# Fitting a nanobody to ALG13, mutation by mutation

How can a binder cover greasy side chains while also satisfying the backbone groups and charges beside them? This site on the UDP-N-acetylglucosamine transferase subunit ALG13, from Alphaproteobacteria, poses that problem. It combines a patch of methionine, leucine and proline, a stretch of glycine, threonine and serine at the start of a helix, and charged residues of both signs.

Target sequence: MILLTVGTQLPFDRLVQIMDTIAPDLSETIFAQIGHGQYIPRNFEFCRMALPEELAEKFASASRIVSHAGTGSVLTARRYHKPIILFPRRASLGEHRNDHQLATCQQLDGAPGLSVAYDETELRDLLRTDLAAIATEPTSIGAGSKLGRGIANYIRRIDNDEH

Starting nanobody: EVQLLESGGGLVQPGGSLRLSCAASGFTVSDYLMSWVRQAPGKGPEWVSGIEAGSDNTYYARSVEGRFTISRDNSKNTLYLQMNSLRAEDTAVYYCAKDDDGFFLDDLDLYDHRGQGTLVTVSS

Predicted starting complex, target first:
């Protein structure tokens, strides 16, 4: 099962809609946490808000995570040793007040177990080419690791510099 | 600079009540998902309650539901936690936390910003 998360603070209808378009072509099911966006997916089950226990269950059962580029998403995926595909919000599209998520993706791209997609074509390619043939890296470092703390500190620095 | 200052903790008897406050500066509280997270002595952190950005939708851990109420006053840029029917197991340091990701997280190290905490002791 693929877990799609967009957080609950800001809508991310573009990502939900892209995943809804891709879903019929996938052999895996999707479960999505979609927040308060207006787009209602047709091809997968969703919730708007997940409590910590519900979120933990979804991360534990997922084979792969697709998410906005948030600190919590990245570090939680690493805690559960799950590969993650980040899809950043764009300020030019009104999805965020700034381009923090784009900067996060640029810094984190190439890290073990972490991929970045900037549009539907890239996201489709990452999802289709890896689903049956490529073993995920089981060596993703846990959330309490030196690398995980470094990622968190970097994201906090970017947030502070932009305010 | 983002700052969060918790206050209102203290010693209270079982069955008593306290109201915690979290004064925020450097950001607008109503623009973000806000949480209360507690950490009992020698224990891991536990998410207690959260309130959504831009709405008054509130959420509670099962352990406090029906006893605690989260709220905010946007004119004072302040978050509150009203704690009623307090029990010994509610003894903890209570932290106010700002979350940019929109997740209710139970690990203080995963929050971008949190206060120094306020101690609540429930004891006879």
């Amino acid at each position: 099962m693929i877990l799609l998360t967009v957080g609950t603070q800001l809508p991310f209808d573009r990502l939900v809609q892209i995943m809804d378009t891709i879903a019929p072509d996938l052999s895996e099911t999707i479960f999505a946490q979609i927040g308060h966006g207006q787009y209602i997916p047709r091809n997968f089950e969703f919730c708007r808000m997940a409590l910590p226990e519900e979120l933990a269950e979804k991360f534990a059962s997922a084979s792969r995570i697709v998410s906005h580029a948030g600190t919590g998403s990245v570090l939680t995926a690493r805690r559960y040793h799950k590969p993650i595909i980040l899809f950043p919000r764009r300020a030019s599209l009104g999805e965020h007040r700034n381009d923090h998520q784009l900067a996060t993706c640029q810094q984190l791209d190439g890290a073990p177990g972490l991929s970045v997609a900037y549009d539907e074509t890239e996201l489709r390619d990452l999802l289709r080419t890896d689903l049956a043939a490529i073993a995920t890296e089981p060596t993703s470092i846990g959330a309490g690791s030196k690398l995980g703390r470094g990622i968190a500190n970097y994201i906090r620095r970017i947030d502070n510099d932009e305010h | 600079e983002v700052q969060l200052l918790e206050s209102g903790g203290g010693l209270v008897q079982p069955g008593g009540s306290l109201r915690l406050s979290c004064a925020a500066s450097g950001f607008t509280v109503s623009d973000y998902l806000m949480s209360w997270v507690r950490q009992a002595p020698g224990k891991g952190p536990e998410w207690v309650s959260g309130i959504e950005a831009g709405s008054d939708n509130t959420y509670y851990a099962r352990s406090v539901e029906g006893r605690f109420t989260i709220s905010r006053d946007n004119s004072k840029n302040t978050l509150y936690l009203q704690m009623n029917s307090l029990r010994a197991e509610d003894t903890a340091v209570y932290y106010c936390a700002k979350d940019d990701d929109g997740f209710f997280l139970d690990d203080l190290d995963l929050y971008d910003h949190r206060g120094q905490g306020t101690l609540v002791t429930v004891s006879s």

Residues are numbered sequentially along each chain, not by an antibody convention. All structures and effects on binding here are computed, and none has been tested by experiment. Each variant is built on the running best and compared with it, beginning with the starting nanobody.

## Y111R

What happens when Y111, in the binder's CDR3 loop, becomes a positively charged arginine?

Prediction: The variant is less likely to bind, by the model. Y111 hydrogen bonds through its backbone to target R156, whereas the variant has no reliable placement on the target. Arginine keeps that backbone, so repulsion from R156 is one possible cause. Y111 stays.

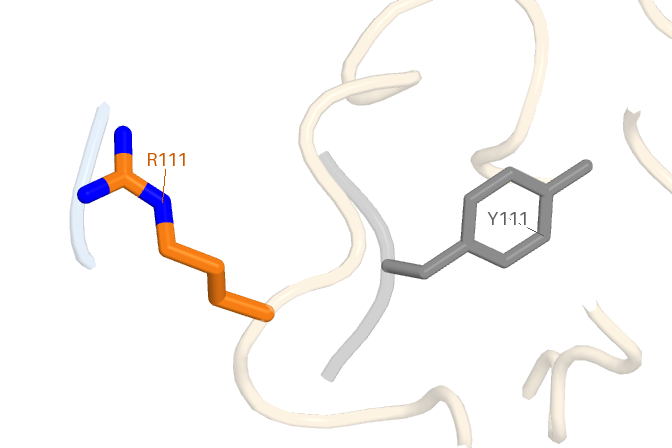
Y111R, with the old binder overlaid on the new pose, the old side chain gray and the new orange; target residues, blue in other close-ups, are too distant to draw. Each close-up shows one of several predicted models, with close polar atoms joined by dashes; the text follows the consensus of the predictions, so the two can differ.

## F104G

How does the binder fare with glycine in place of F104 in CDR3?

Prediction: The mutation is predicted to diminish binding. The phenyl ring rests against target M49 and P52, and without it the model finds no dependable complex. Glycine probably both uncovers this nonpolar patch and loosens the loop. The running best is unchanged.

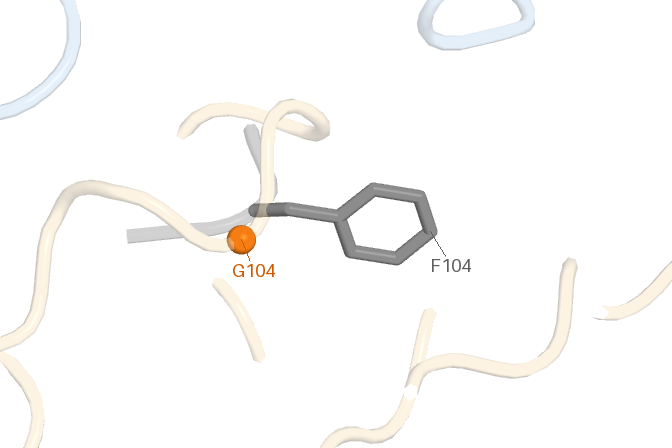
F104G, with the old binder overlaid on the new pose and no target residue near enough to draw.

## L110W

What follows from exchanging L110 in CDR3 for tryptophan?

Prediction: The exchange is predicted to destabilize the complex. Leucine makes a nonpolar contact with target L75, on a helix, while the variant's binding mode is uncertain. The rigid indole may be too bulky for this spot. L110 is retained.

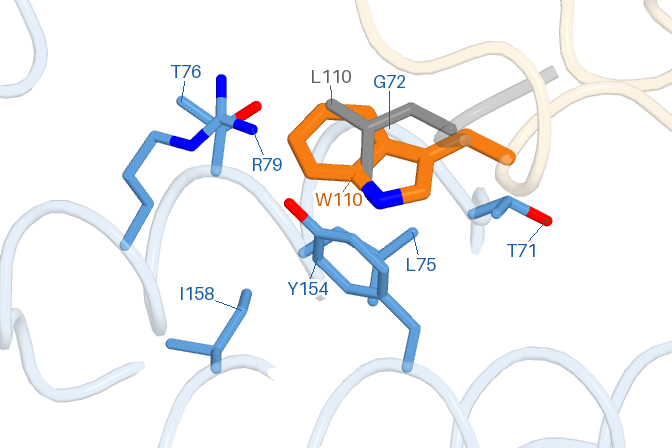
L110W with target T71, G72, L75, T76, R79, Y154 and I158.

## G102R

What does arginine do in place of G102 in CDR3?

Prediction: It is predicted to be deleterious. The glycine backbone hydrogen bonds with target T8, including its main chain, and the variant cannot be placed with confidence. Such a close approach between backbones plausibly leaves little room for a side chain. Glycine stays.

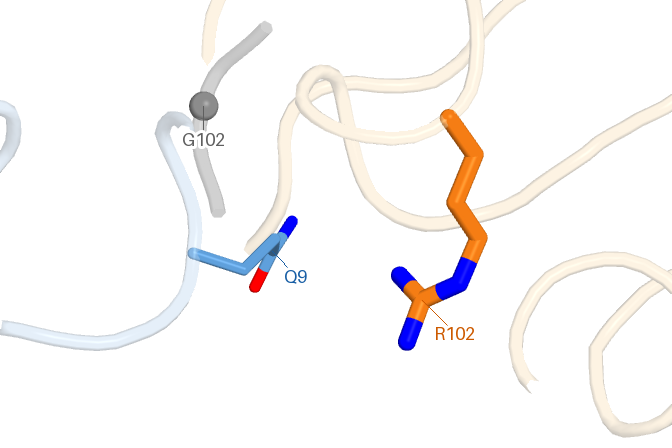
G102R near target Q9, with the old binder overlaid on the new pose.

## L33F, E52M and Y111F

What is the joint effect of L33F in CDR1, E52M in CDR2 and Y111F in CDR3?

Prediction: By the model, this combination is less likely to bind. Beforehand, L33 only grazes target T8 and Q9, E52 lies against target H36 and M49 and hydrogen bonds to H36, and the Y111 backbone bonds to target R156. Methionine is a poor substitute for glutamate's polar end, but with simultaneous mutations and no trustworthy structure, the cause stays open. None is kept.

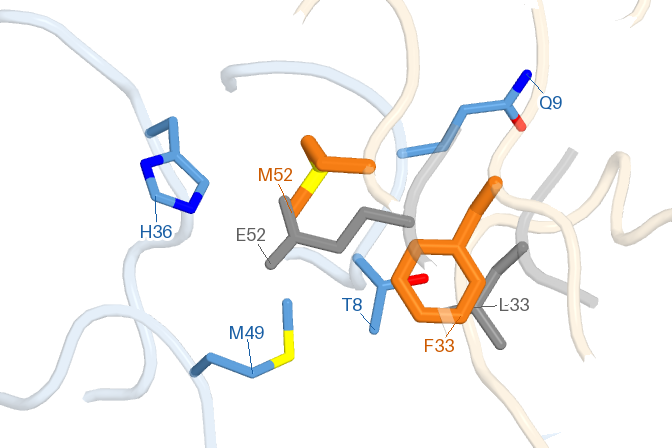
E52M and L33F with target T8, Q9, H36 and M49.

## E52L, D101Q and D107W

How does the complex respond to E52L in CDR2 together with D101Q and D107W in CDR3?

Prediction: The set is predicted to diminish binding. Each original carboxylate has a partner: E52 hydrogen bonds to target H36, D101 to the backbone of target T71, G72 and S73, and D107 forms a salt bridge with target R79. Removing these charges may explain why no convincing pose emerges, though no single mutation can be blamed. The variant is dropped.

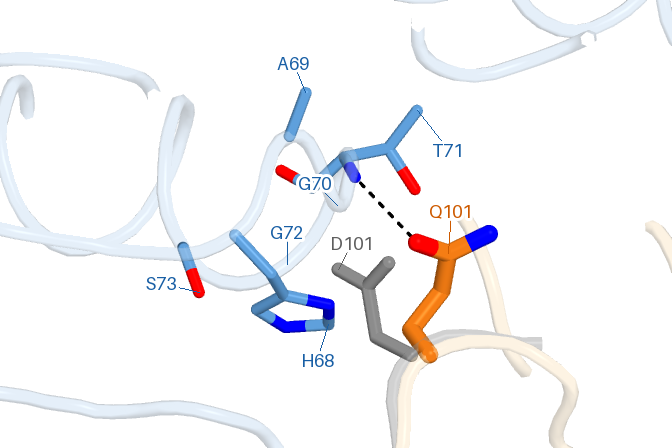
D101Q with target H68, A69, G70, T71, G72 and S73.

## F103S

What if F103 in CDR3 becomes a small, polar serine?

Prediction: Serine is predicted to destabilize the complex. The ring nestles against target T5, L55, G72 and S73, and the serine variant has no well-defined placement. Its side chain is probably too short and polar to fill that space. F103 remains.

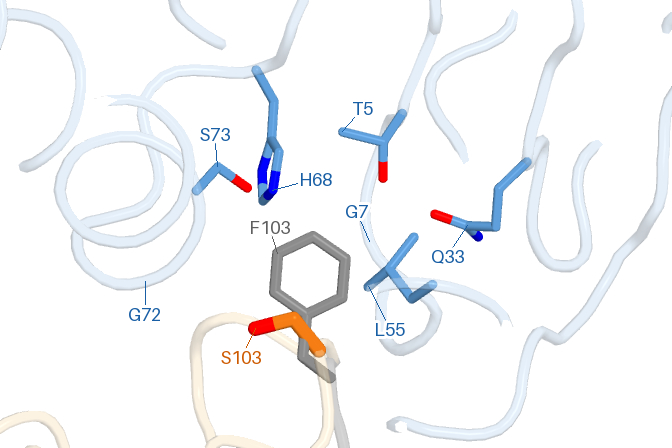
F103S among target T5, G7, Q33, L55, H68, G72 and S73.

## D101E

What comes of lengthening D101 in CDR3 to glutamate?

Prediction: The mutation is predicted to be roughly neutral. Aspartate accepts hydrogen bonds from the backbone of target T71, G72 and S73 at the start of a helix, where free amide groups suit a negative charge. Glutamate keeps the bonds to T71 and G72, also bonds to target H68 and S73, and reaches target T8 through its backbone.

Elsewhere, binder Y32 meets target Q9, and binder D100 is no longer close to target D159. The preserved carboxylate likely explains the even result, and the running best keeps D101.

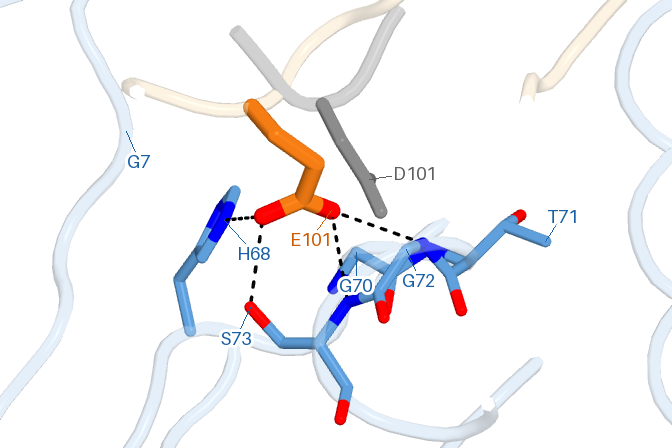
D101E with target G7, H68, G70, T71, G72 and S73.

## D100G

What happens when the neighboring D100 is trimmed to glycine?

Prediction: Binding becomes less likely, by the model. D100 sits near a like charge, target D159, so removing it might seem helpful, yet the variant yields no reliable complex. The contacts do not explain this, although added loop flexibility could contribute. D100 stays.

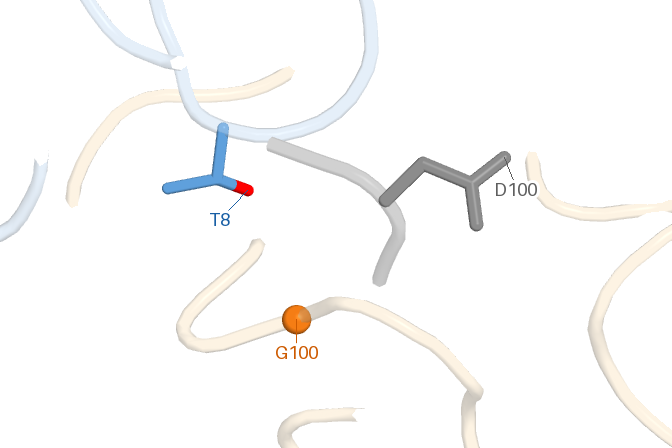
D100G near target T8, with the old binder overlaid on the new pose.

## D101H

How does histidine compare with aspartate at binder position 101?

Prediction: Histidine is predicted to be deleterious. Aspartate's bonds to the backbone of target T71, G72 and S73 give way to an uncertain pose. Since glutamate is tolerated, this helix end seems to prefer a carboxylate to a largely neutral ring. The starting nanobody remains the running best.

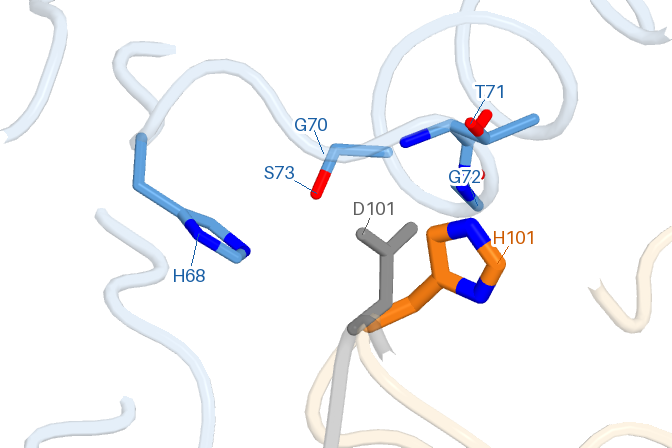
D101H with target H68, G70, T71, G72 and S73.

## L105F

What results from replacing L105 in CDR3 with phenylalanine?

Prediction: The mutation is predicted to boost binding greatly. Leucine only brushes target G72 and T76, whereas phenylalanine settles against target L55 and G72. Glycine leaves room on a helix surface, and the flat ring probably fills it while reaching the nonpolar L55.

Nearby, binder D101 gives up its bonds to the backbone of target G72 and S73 and gains main-chain bonds with target T8 and Q9. The binder's L33 backbone also bonds to Q9. This variant becomes the running best.

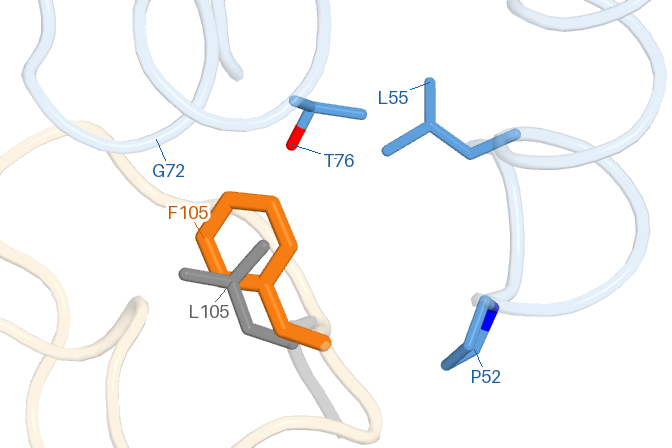
L105F with target P52, L55, G72 and T76.

## F103L

With F105 in place, what does leucine do at binder position 103?

Prediction: F103L is predicted to be beneficial. Leucine preserves the ring's contacts with target T5, G7 and L55 and adds Q33. Binder D100 gains hydrogen bonds to target T71, and the D101 backbone bonds to target H68, while the recently acquired bonds of L33 and D101 to the target's T8–Q9 loop disappear.

Taken with the earlier serine result, this suggests that the position needs nonpolar bulk, and that a branched chain fits better than a ring once F105 is present. F103L is carried forward.

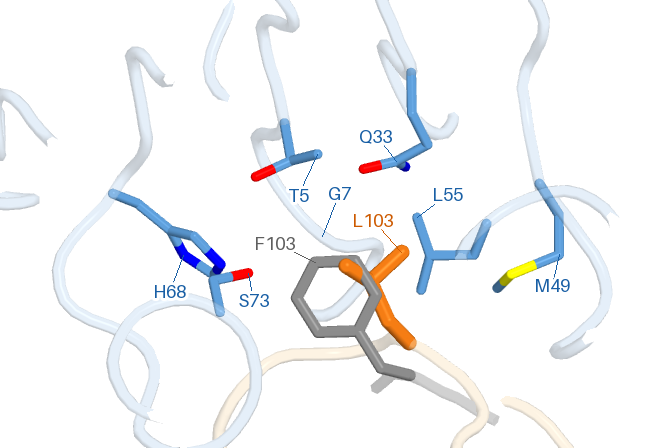
F103L among target T5, G7, Q33, M49, L55, H68 and S73.

## D99N, F104L and D106N

How do D99N, F104L and D106N, all in CDR3, act together?

Prediction: They are predicted to stabilize the complex. Position 99 scarcely meets target Q9 before or after, and L104 covers target M49 and P52 as phenylalanine does. N106 stays against P52 and adds a hydrogen bond to target E53, a sensible pairing because an amide can donate to a carboxylate that aspartate would repel.

Meanwhile, binder E52 trades contact with target M49 for T8, and binder Y59 leaves target L51. No variant isolates these mutations, so the credit belongs to the set, which joins the running best.

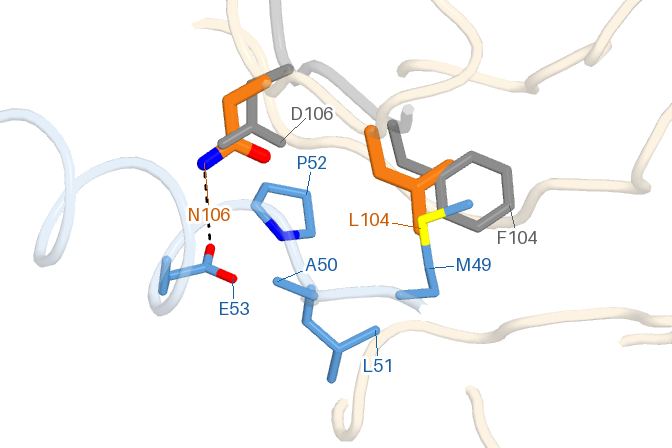
F104L and D106N with target M49, A50, L51, P52 and E53.

## D112R

What is the effect of reversing a CDR3 charge with D112R?

Prediction: The reversal is predicted to diminish binding. D112 lies near the like-charged target D159 and bonds through its backbone to target R156. Arginine forms a salt bridge with D159, but the R156 bond goes, as does an existing bridge from binder K98 to D159. Binder D31 and E52 also lose their packing against target R97 and T8, respectively. The new bridge appears merely to replace an old one, at a cost elsewhere. D112 is retained.

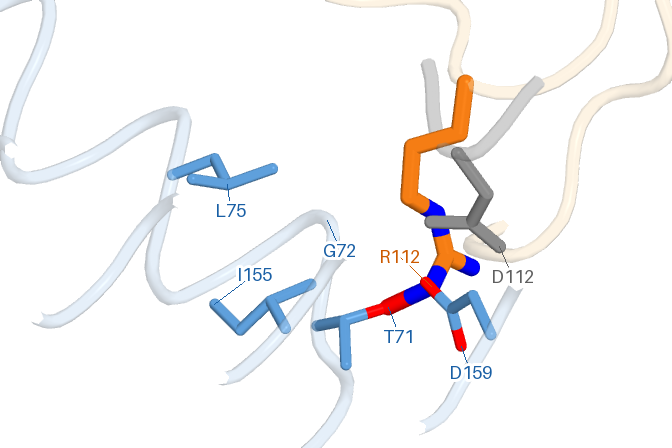
D112R with target T71, G72, L75, I155 and D159.

## L104D

What if L104 in CDR3 becomes aspartate, similar in shape but charged?

Prediction: The variant is far less likely to bind, by the model. Leucine covers target M49 and P52, while aspartate leaves the binder without a credible placement. Pressing a carboxylate onto this patch would probably strip away its water with no polar partner in return. L104 stays.

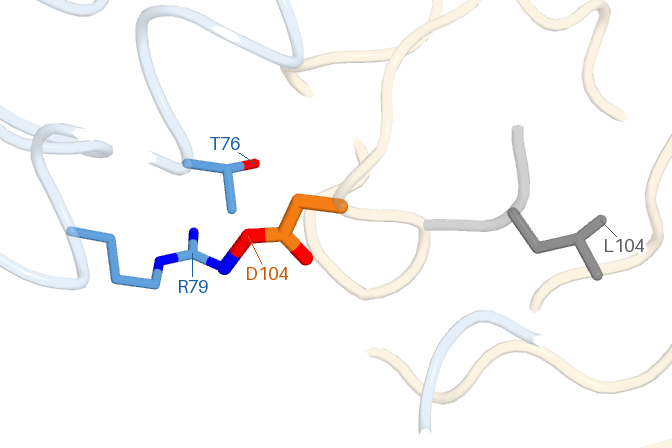
L104D near target T76 and R79, with the old binder overlaid on the new pose.

## E52Y, G102N and Y111Q

What follows when E52Y in CDR2 accompanies G102N and Y111Q in CDR3?

Prediction: The combination is predicted to be strongly deleterious. Y52 rests on target M49, abandoning glutamate's contacts with target T8 and H36. N102 loses glycine's hydrogen bonds to T8, and Q111 has no stable contact where tyrosine skims target R156.

The whole binder shifts, gaining some packing but losing the bridge from K98 to target D159 and the bond from D101 to target H68. The loss at position 102 echoes G102R, though the individual effects cannot be separated. None is kept.

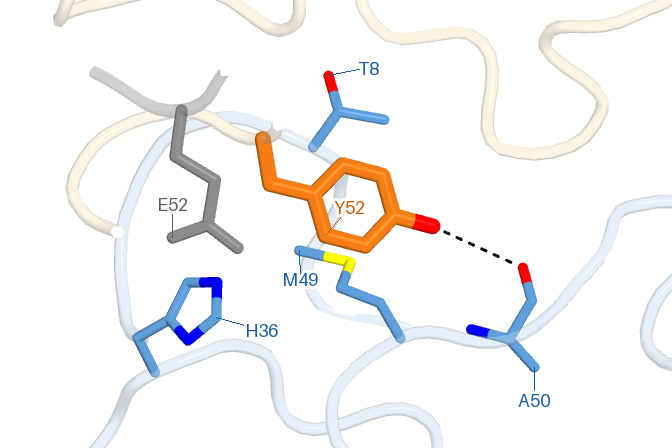
E52Y with target T8, H36, M49 and A50.

## What this target asks of a binder

The best design overall carries D99N, F103L, F104L, L105F and D106N. By the model, it is far more likely to bind than the starting nanobody, and its interface is predicted with confidence.

Final sequence: EVQLLESGGGLVQPGGSLRLSCAASGFTVSDYLMSWVRQAPGKGPEWVSGIEAGSDNTYYARSVEGRFTISRDNSKNTLYLQMNSLRAEDTAVYYCAKNDDGLLFNDLDLYDHRGQGTLVTVSS

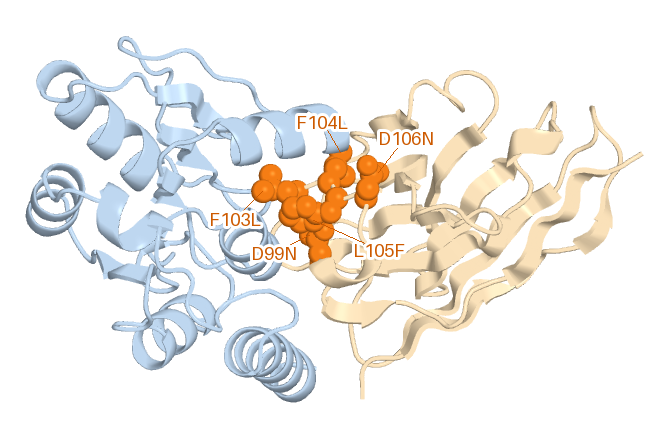
The final complex, with the target pale blue, the binder pale orange and the side chains that differ from the start as orange spheres.

The predictions favor an interface carried by CDR3, with a nonpolar center at positions 103 to 105. Leucine suits position 103, against target T5, G7, Q33 and L55. Leucine or phenylalanine at 104 covers target M49 and P52, and phenylalanine at 105, the largest predicted gain, lies on target L55 and G72.

Around that center, they favor a carboxylate at 101 for the helix beginning at target T71, and glycine at 102 for a close approach to target T8. The best design also pairs binder E52 with target H36, K98 with D159, D100 with T71, N106 with E53 and D107 with R79, though most of these pairs are not examined individually.

The predictions argue against tiny or polar residues at 103 and 104, a side chain at 102, histidine at 101, glycine at 100, tryptophan at 110 and arginine at 111 or 112. They also favor judging a charge by its whole neighborhood, since both mutations that remove a binder aspartate near target D159 are predicted to diminish binding.